# A nanobody against the PolC N-terminus

The surface our binder covers is built from helices, β-strands and short loops. It belongs to the target, N-terminus I of the PolC-type DNA polymerase III from Laceyella.

Target: MDQGRKALRQLFTEVGLPPEWLERELAHARIKEVRVDQAKRTWHVHLHAGEPLEPEIWQTLQQRVRQHFEPEVKVSFFFNMTV

Starting nanobody: QVQLVESGGGSVQAGGSLRLSCAASGNFSSIKAMGWFRQAPGKEREGVAALPTDYDLKYYADSVKGRFTVSLDNAKNTVYLQMNSLKPEDTALYYCAATKSSRFFGRLEADKYDYWGQGTQVTVSA

Computed backbone of the complex, before any changes:
Amino acid sequence: MDQGRKALRQLFTEVGLPPEWLERELAHARIKEVRVDQAKRTWHVHLHAGEPLEPEIWQTLQQRVRQHFEPEVKVSFFFNMTV
Amino acid sequence: QVQLVESGGGSVQAGGSLRLSCAASGNFSSIKAMGWFRQAPGKEREGVAALPTDYDLKYYADSVKGRFTVSLDNAKNTVYLQMNSLKPEDTALYYCAATKSSRFFGRLEADKYDYWGQGTQVTVSA
């Protein structure tokens, strides 16, 4: 099982995002790593995908994650197209 | 109850590499993540790297970006920290830690960790 896919599914479950996105809009997306800026309490999630994300998917993902976690941490996403 | 034993610390010149190991024993099934922390003299303990035990999502402090790699061998209940391109500012006492928390974020925050090792010294000379 792809561990970056499993990590993304776990994030979706925790924040309540639609799991069907993982089979469609995010079919090739995976979390590669999380980098932490401890001084700024900011978590940088590095996503890799084989295709550009739809703007509304991207916005909803960021909004839901921030809404769920921001009282404790600030989250930003760093998106790369997979080679 | 979980016991953690670190090994692999030592002295190395800048640019060198070290690999830390942390063997966990006891009730490992309750552990949701393991991580590495460090404390330099006169400084607060800080998170270095961590990952969950159920899936391979690696968390890194920005200060170690691209130089350190954390990994877990579930068959041996052992977490590793491969440290490359070491710098004098990496000099610290390195601690292994384990947590029962399943939260996606917060894995580099020391107050979220339940079990701690004794620490292993890493010294990097210029």

Numbering runs sequentially along each chain, not by an antibody scheme, and every change is made in the binder. All structures and effects here come from computation, not experiment.

## 1. Y55F

Problem: The starting design, our current lead, has no reliable placement on the target, so we cannot say what its CDR2 residue Y55 touches. Verdict on Y55F?

Solution: Neutral, as predicted. Removing the hydroxyl leaves the placement unresolved.

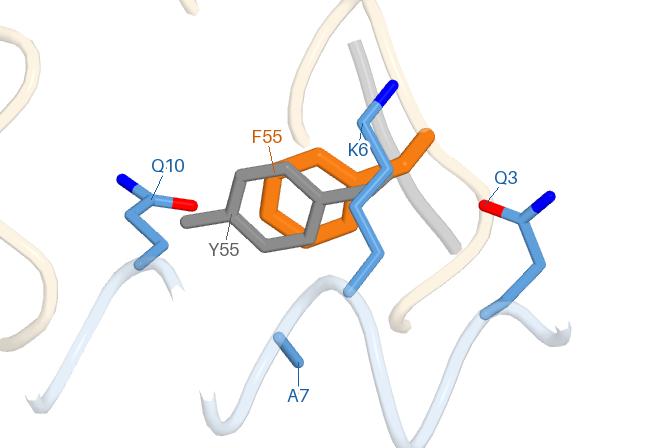
Y55F beside target Q3, K6, A7 and Q10, with the old side chain gray, the new one orange and target residues blue. These views use one predicted model apiece and draw its polar contacts as dashes; the text counts only contacts that most of the models share.

## 2. F104D

Problem: F104, in CDR3, likewise has no assignable contacts. Does the F104D variant lose affinity?

Solution: Yes, predicted affinity is lost. The pose stays uncertain, but a small acid may be a poor substitute for a hydrophobic ring.

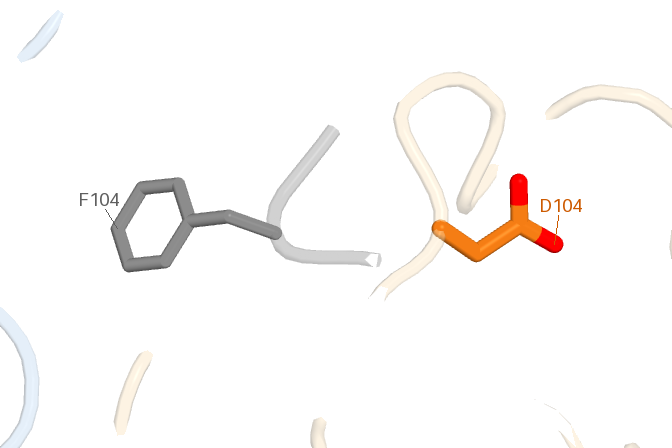
F104D, with the old binder laid onto the new pose and no target residue near enough to draw.

## 3. R103I

Problem: The partners of R103, also in CDR3, are unknown. What happens when the binder carries R103I?

Solution: Predicted binding deteriorates. The positive charge may be useful, though no dependable contacts show this.

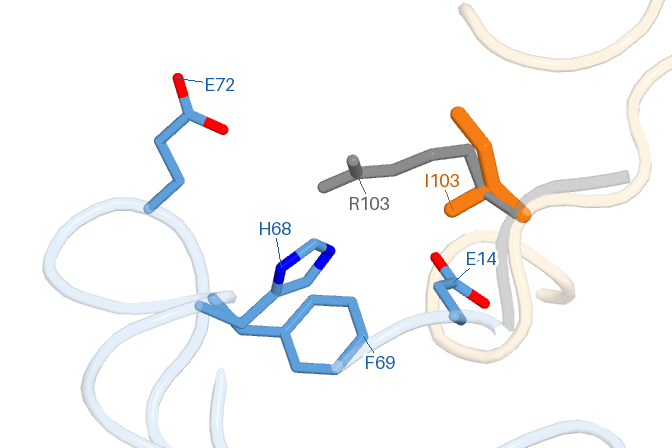
R103I with target E14, H68, F69 and E72.

## 4. F104R

Problem: We return to F104, its surroundings still undefined. Would F104R help or hurt?

Solution: Hurt, by prediction, and no clear pose emerges. Both charges now fare poorly, suggesting a nonpolar preference.

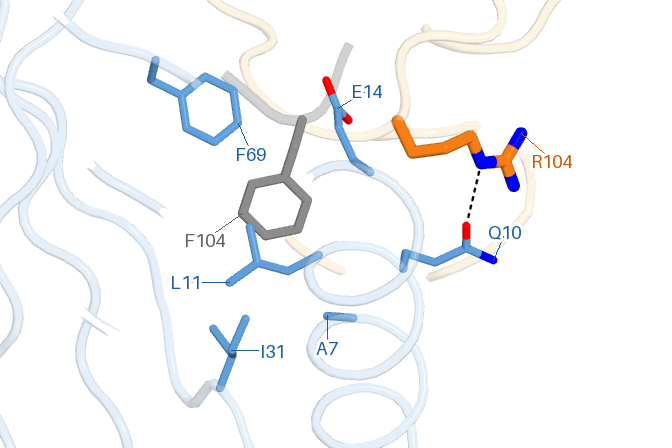
F104R with target A7, Q10, L11, E14, I31 and F69.

## 5. L57D

Problem: L57, in CDR2, has no established partners. Does L57D hurt binding?

Solution: Yes, it hurts modelled binding. The placement remains doubtful, so a need for hydrophobicity here is only a guess.

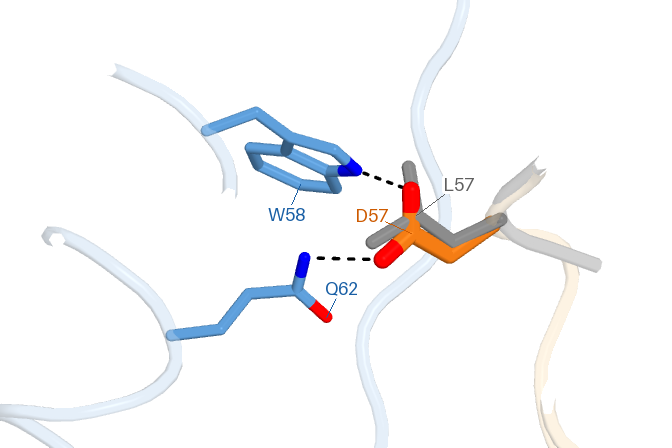
L57D with target W58 and Q62, the old binder laid onto the new pose.

## 6. S102V

Problem: We cannot place CDR3 residue S102 against the target either. Is S102V an upgrade?

Solution: No, more of a predicted sidegrade. The complex is still too uncertain to explain why.

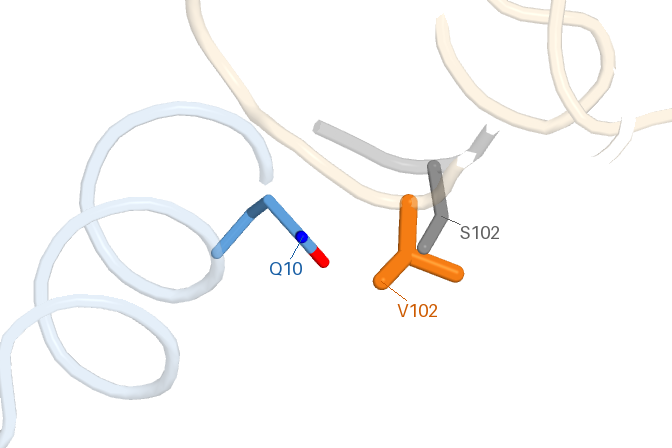
S102V with target Q10.

## 7. Y55Q

Problem: Y55, whose contacts remain unknown, trades its ring for a flexible amide. Verdict on Y55Q?

Solution: Beneficial in the prediction, and this candidate becomes the current lead. A credible pose appears, with Q55 resting against the target's helical K6 and A7 and hydrogen-bonding to Q10 and the A7 backbone. A slim polar side chain probably suits this helix better than either aromatic ring.

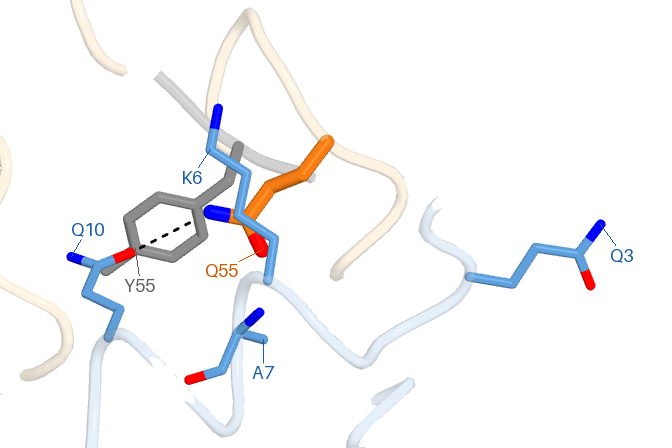
Y55Q with target Q3, K6, A7 and Q10.

## 8. L57F

Problem: In the current lead, L57 lies between the target's helical A7 and strand residues I31, K32 and E33. Does the L57F variant lose affinity?

Solution: Yes, computed affinity falls, and the pose becomes unreliable. Given the aspartate result, this spot probably wants a nonpolar side chain but lacks room for a ring.

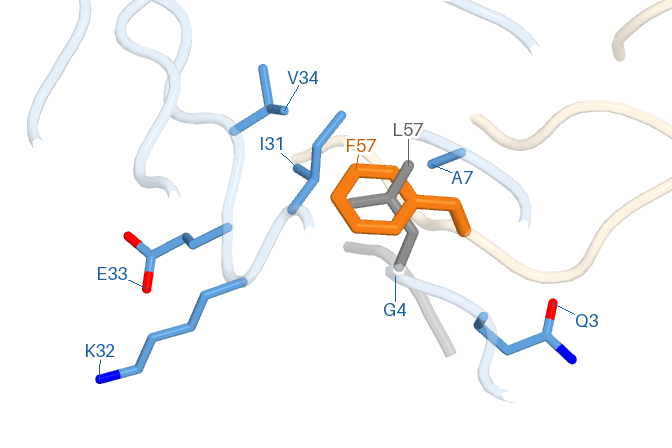
L57F with target Q3, G4, A7, I31, K32, E33 and V34.

## 9. E109I

Problem: E109, in CDR3, only grazes target W43. What happens to binding with E109I?

Solution: Predicted binding stays about level, so the current lead stands. I109 settles against W43, and binder F105 reaches target V65. However, binder L57 and K58 lose their contacts with target K32, and binder Y60 leaves target E33. The gains and losses may cancel.

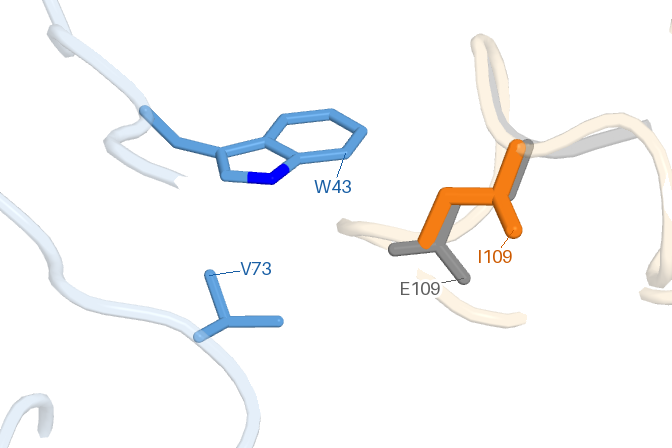
E109I with target W43 and V73.

## 10. F104Y

Problem: F104 now nestles among target A7, Q10, L11, I31 and V34, while its backbone hydrogen-bonds to E14. Would F104Y help or hurt?

Solution: It is expected to hurt, and the binder loses its clear placement. This largely hydrophobic pocket probably cannot accommodate even a hydroxyl, consistent with the poor showing of charged residues.

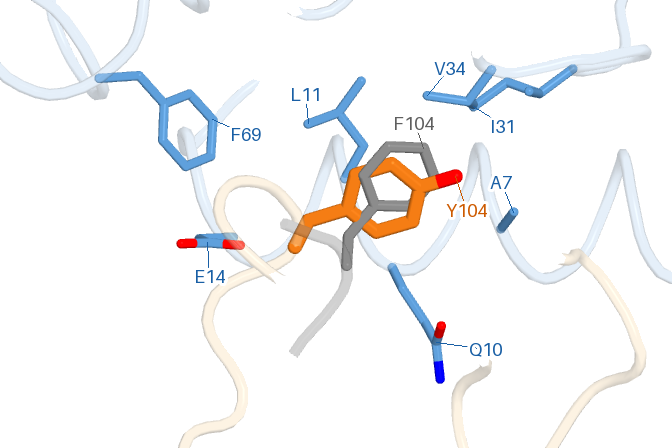
F104Y with target A7, Q10, L11, E14, I31, V34 and F69.

## 11. Y59G

Problem: Y59, in CDR2, covers target strand residues V34 and W43. Does Y59G hurt binding?

Solution: Yes, modelled binding suffers and the pose turns uncertain. Glycine likely uncovers that hydrophobic patch and may also loosen the binder's strand.

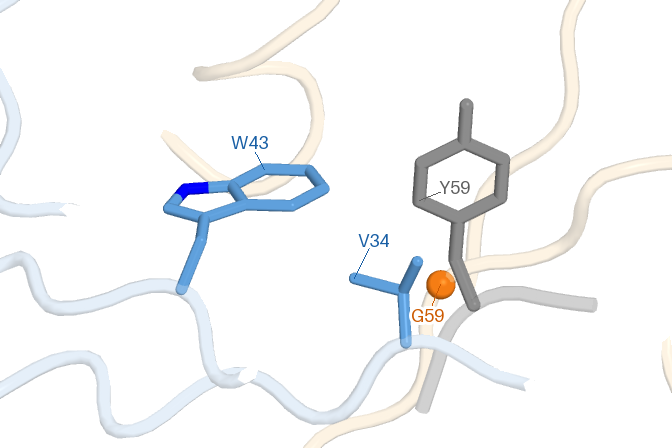
Y59G with target V34 and W43.

## 12. L57V+K58R+G106D

Problem: L57 touches target A7, I31, K32 and E33. K58 pairs backbone to backbone with target K32 and V34, and G106, in CDR3, brushes target W43. Is L57V+K58R+G106D an upgrade?

Solution: Yes, a predicted upgrade, and all three changes enter the current lead. V57 keeps target A7 and I31, R58 preserves the backbone pairing, and D106 finds no lasting partner. Binder Q55 loses its hydrogen bond to target A7, and binder R103 loses a salt bridge with target E14. These contacts do not explain the gain, and no single change can take the credit.

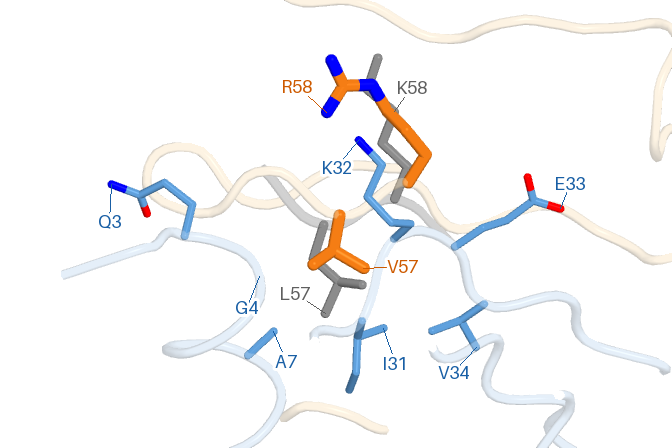
L57V and K58R with target Q3, G4, A7, I31, K32, E33 and V34.

## 13. D56S+Y59R+F105Y

Problem: In CDR2, D56 leans on target Q3 and Y59 on V34 and W43. In CDR3, F105 sits among target L11, W43, F69 and V75. Verdict on D56S+Y59R+F105Y?

Solution: Strongly detrimental, as computed, with no trustworthy pose left. Adding charge or a hydroxyl at two hydrophobic contacts is a plausible cause, but the three effects cannot be separated.

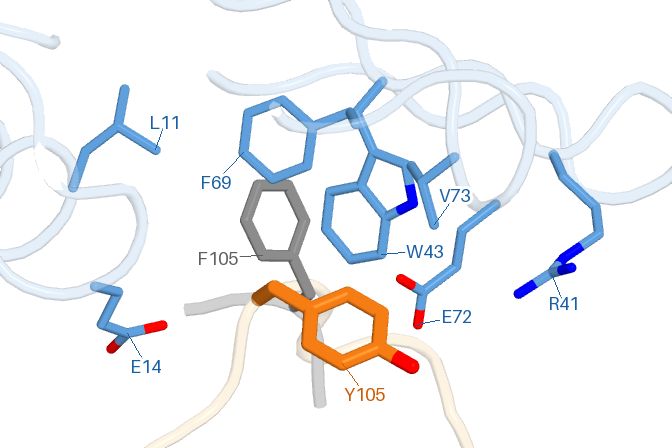
F105Y with target L11, E14, R41, W43, F69, E72 and V73, the variant laid onto the earlier design's pose.

## 14. F104R

Problem: In the current lead, F104 contacts target L11, I31, V34 and V45, with its backbone bonded to E14. Does the F104R variant lose affinity in this setting?

Solution: Yes, predicted affinity drops sharply, and the placement becomes doubtful. Burying a charge among those aliphatic side chains is probably costly.

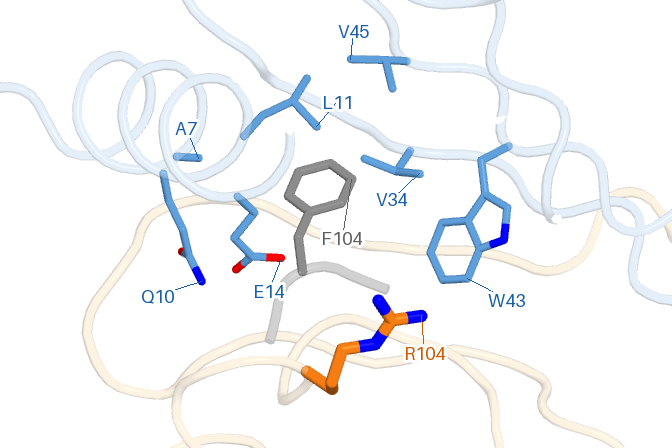
F104R with target A7, Q10, L11, E14, V34, W43 and V45, the variant laid onto the earlier design's pose.

## 15. Q55F+R58K+Y59D

Problem: Q55 touches target K6 and A7 and hydrogen-bonds to Q10. R58 pairs with the backbone of target K32 and V34, and Y59 covers target V34 and W43. What happens with Q55F+R58K+Y59D?

Solution: Predicted binding deteriorates greatly, and no firm pose survives. Phenylalanine cannot make glutamine's side-chain hydrogen bond, and aspartate brings charge to a nonpolar patch. Either could be responsible, and R58K may contribute.

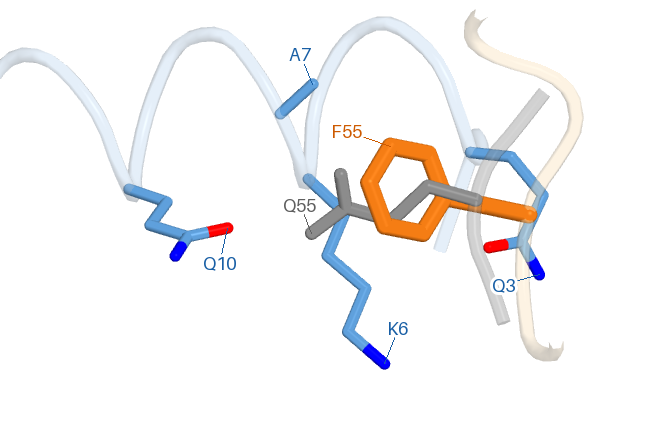
Q55F with target Q3, K6, A7 and Q10, the variant laid onto the earlier design's pose.

## 16. E109I

Problem: E109 still makes only glancing contact with target W43, now in a binder carrying V57, R58 and D106. Would E109I help or hurt?

Solution: Help, and by a large predicted margin, so the change is kept. I109 lies against W43, binder F104 regains target Q10, and binder F105 adds target V73. Isoleucine likely suits the tryptophan's face better than a charged glutamate does. This time the contacts with target K32 and E33 do not suffer, which may be why the same change pays off in a different background.

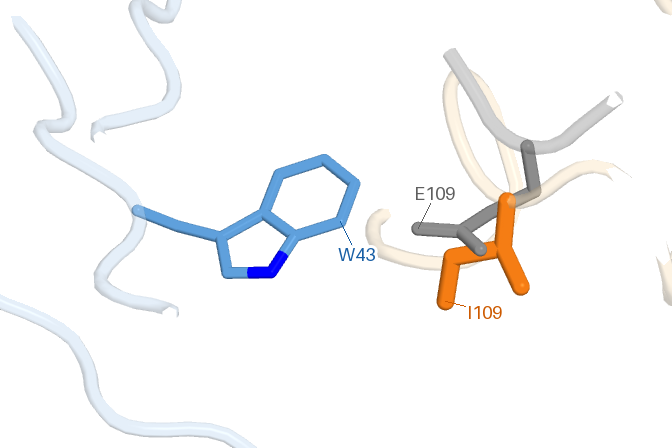
E109I with target W43.

## What this target wants

The best design carries Y55Q+L57V+K58R+G106D+E109I. It is predicted to bind far better than the start, with moderate confidence in its interface.

Final nanobody: QVQLVESGGGSVQAGGSLRLSCAASGNFSSIKAMGWFRQAPGKEREGVAALPTDQDVRYYADSVKGRFTVSLDNAKNTVYLQMNSLKPEDTALYYCAATKSSRFFDRLIADKYDYWGQGTQVTVSA

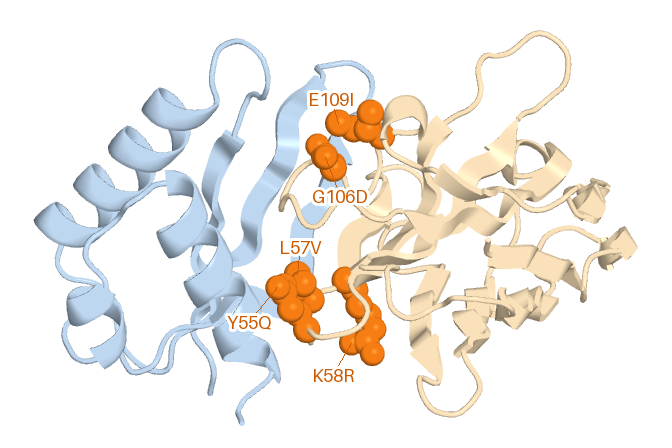
The final complex, target pale blue and binder pale orange, with side chains that differ from the start as orange spheres.

The predictions favor a hydrophobic center. Binder F104 fits against target A7, L11, I31 and V34, and every replacement tried does worse. Binder F105 meets target L11, W43, V45, F69, V73 and V75, though it is never changed alone. Aromatic Y59 and aliphatic I109 both cover target W43.

Around that center, the predictions favor glutamine at binder position 55, hydrogen-bonding to target Q10, and a modest aliphatic side chain at 57. The backbones of binder R58, Y60 and D62 pair with target K32, V34 and V36, and D62 adds a salt bridge to target R35. These bonds suggest preserving the shape of this stretch of the binder.

The modelled results argue against charge or a hydroxyl at binder position 104, an acid or a phenyl ring at 57, and losing the ring at 59. They also favor retesting a neutral change once the rest of the binder has changed.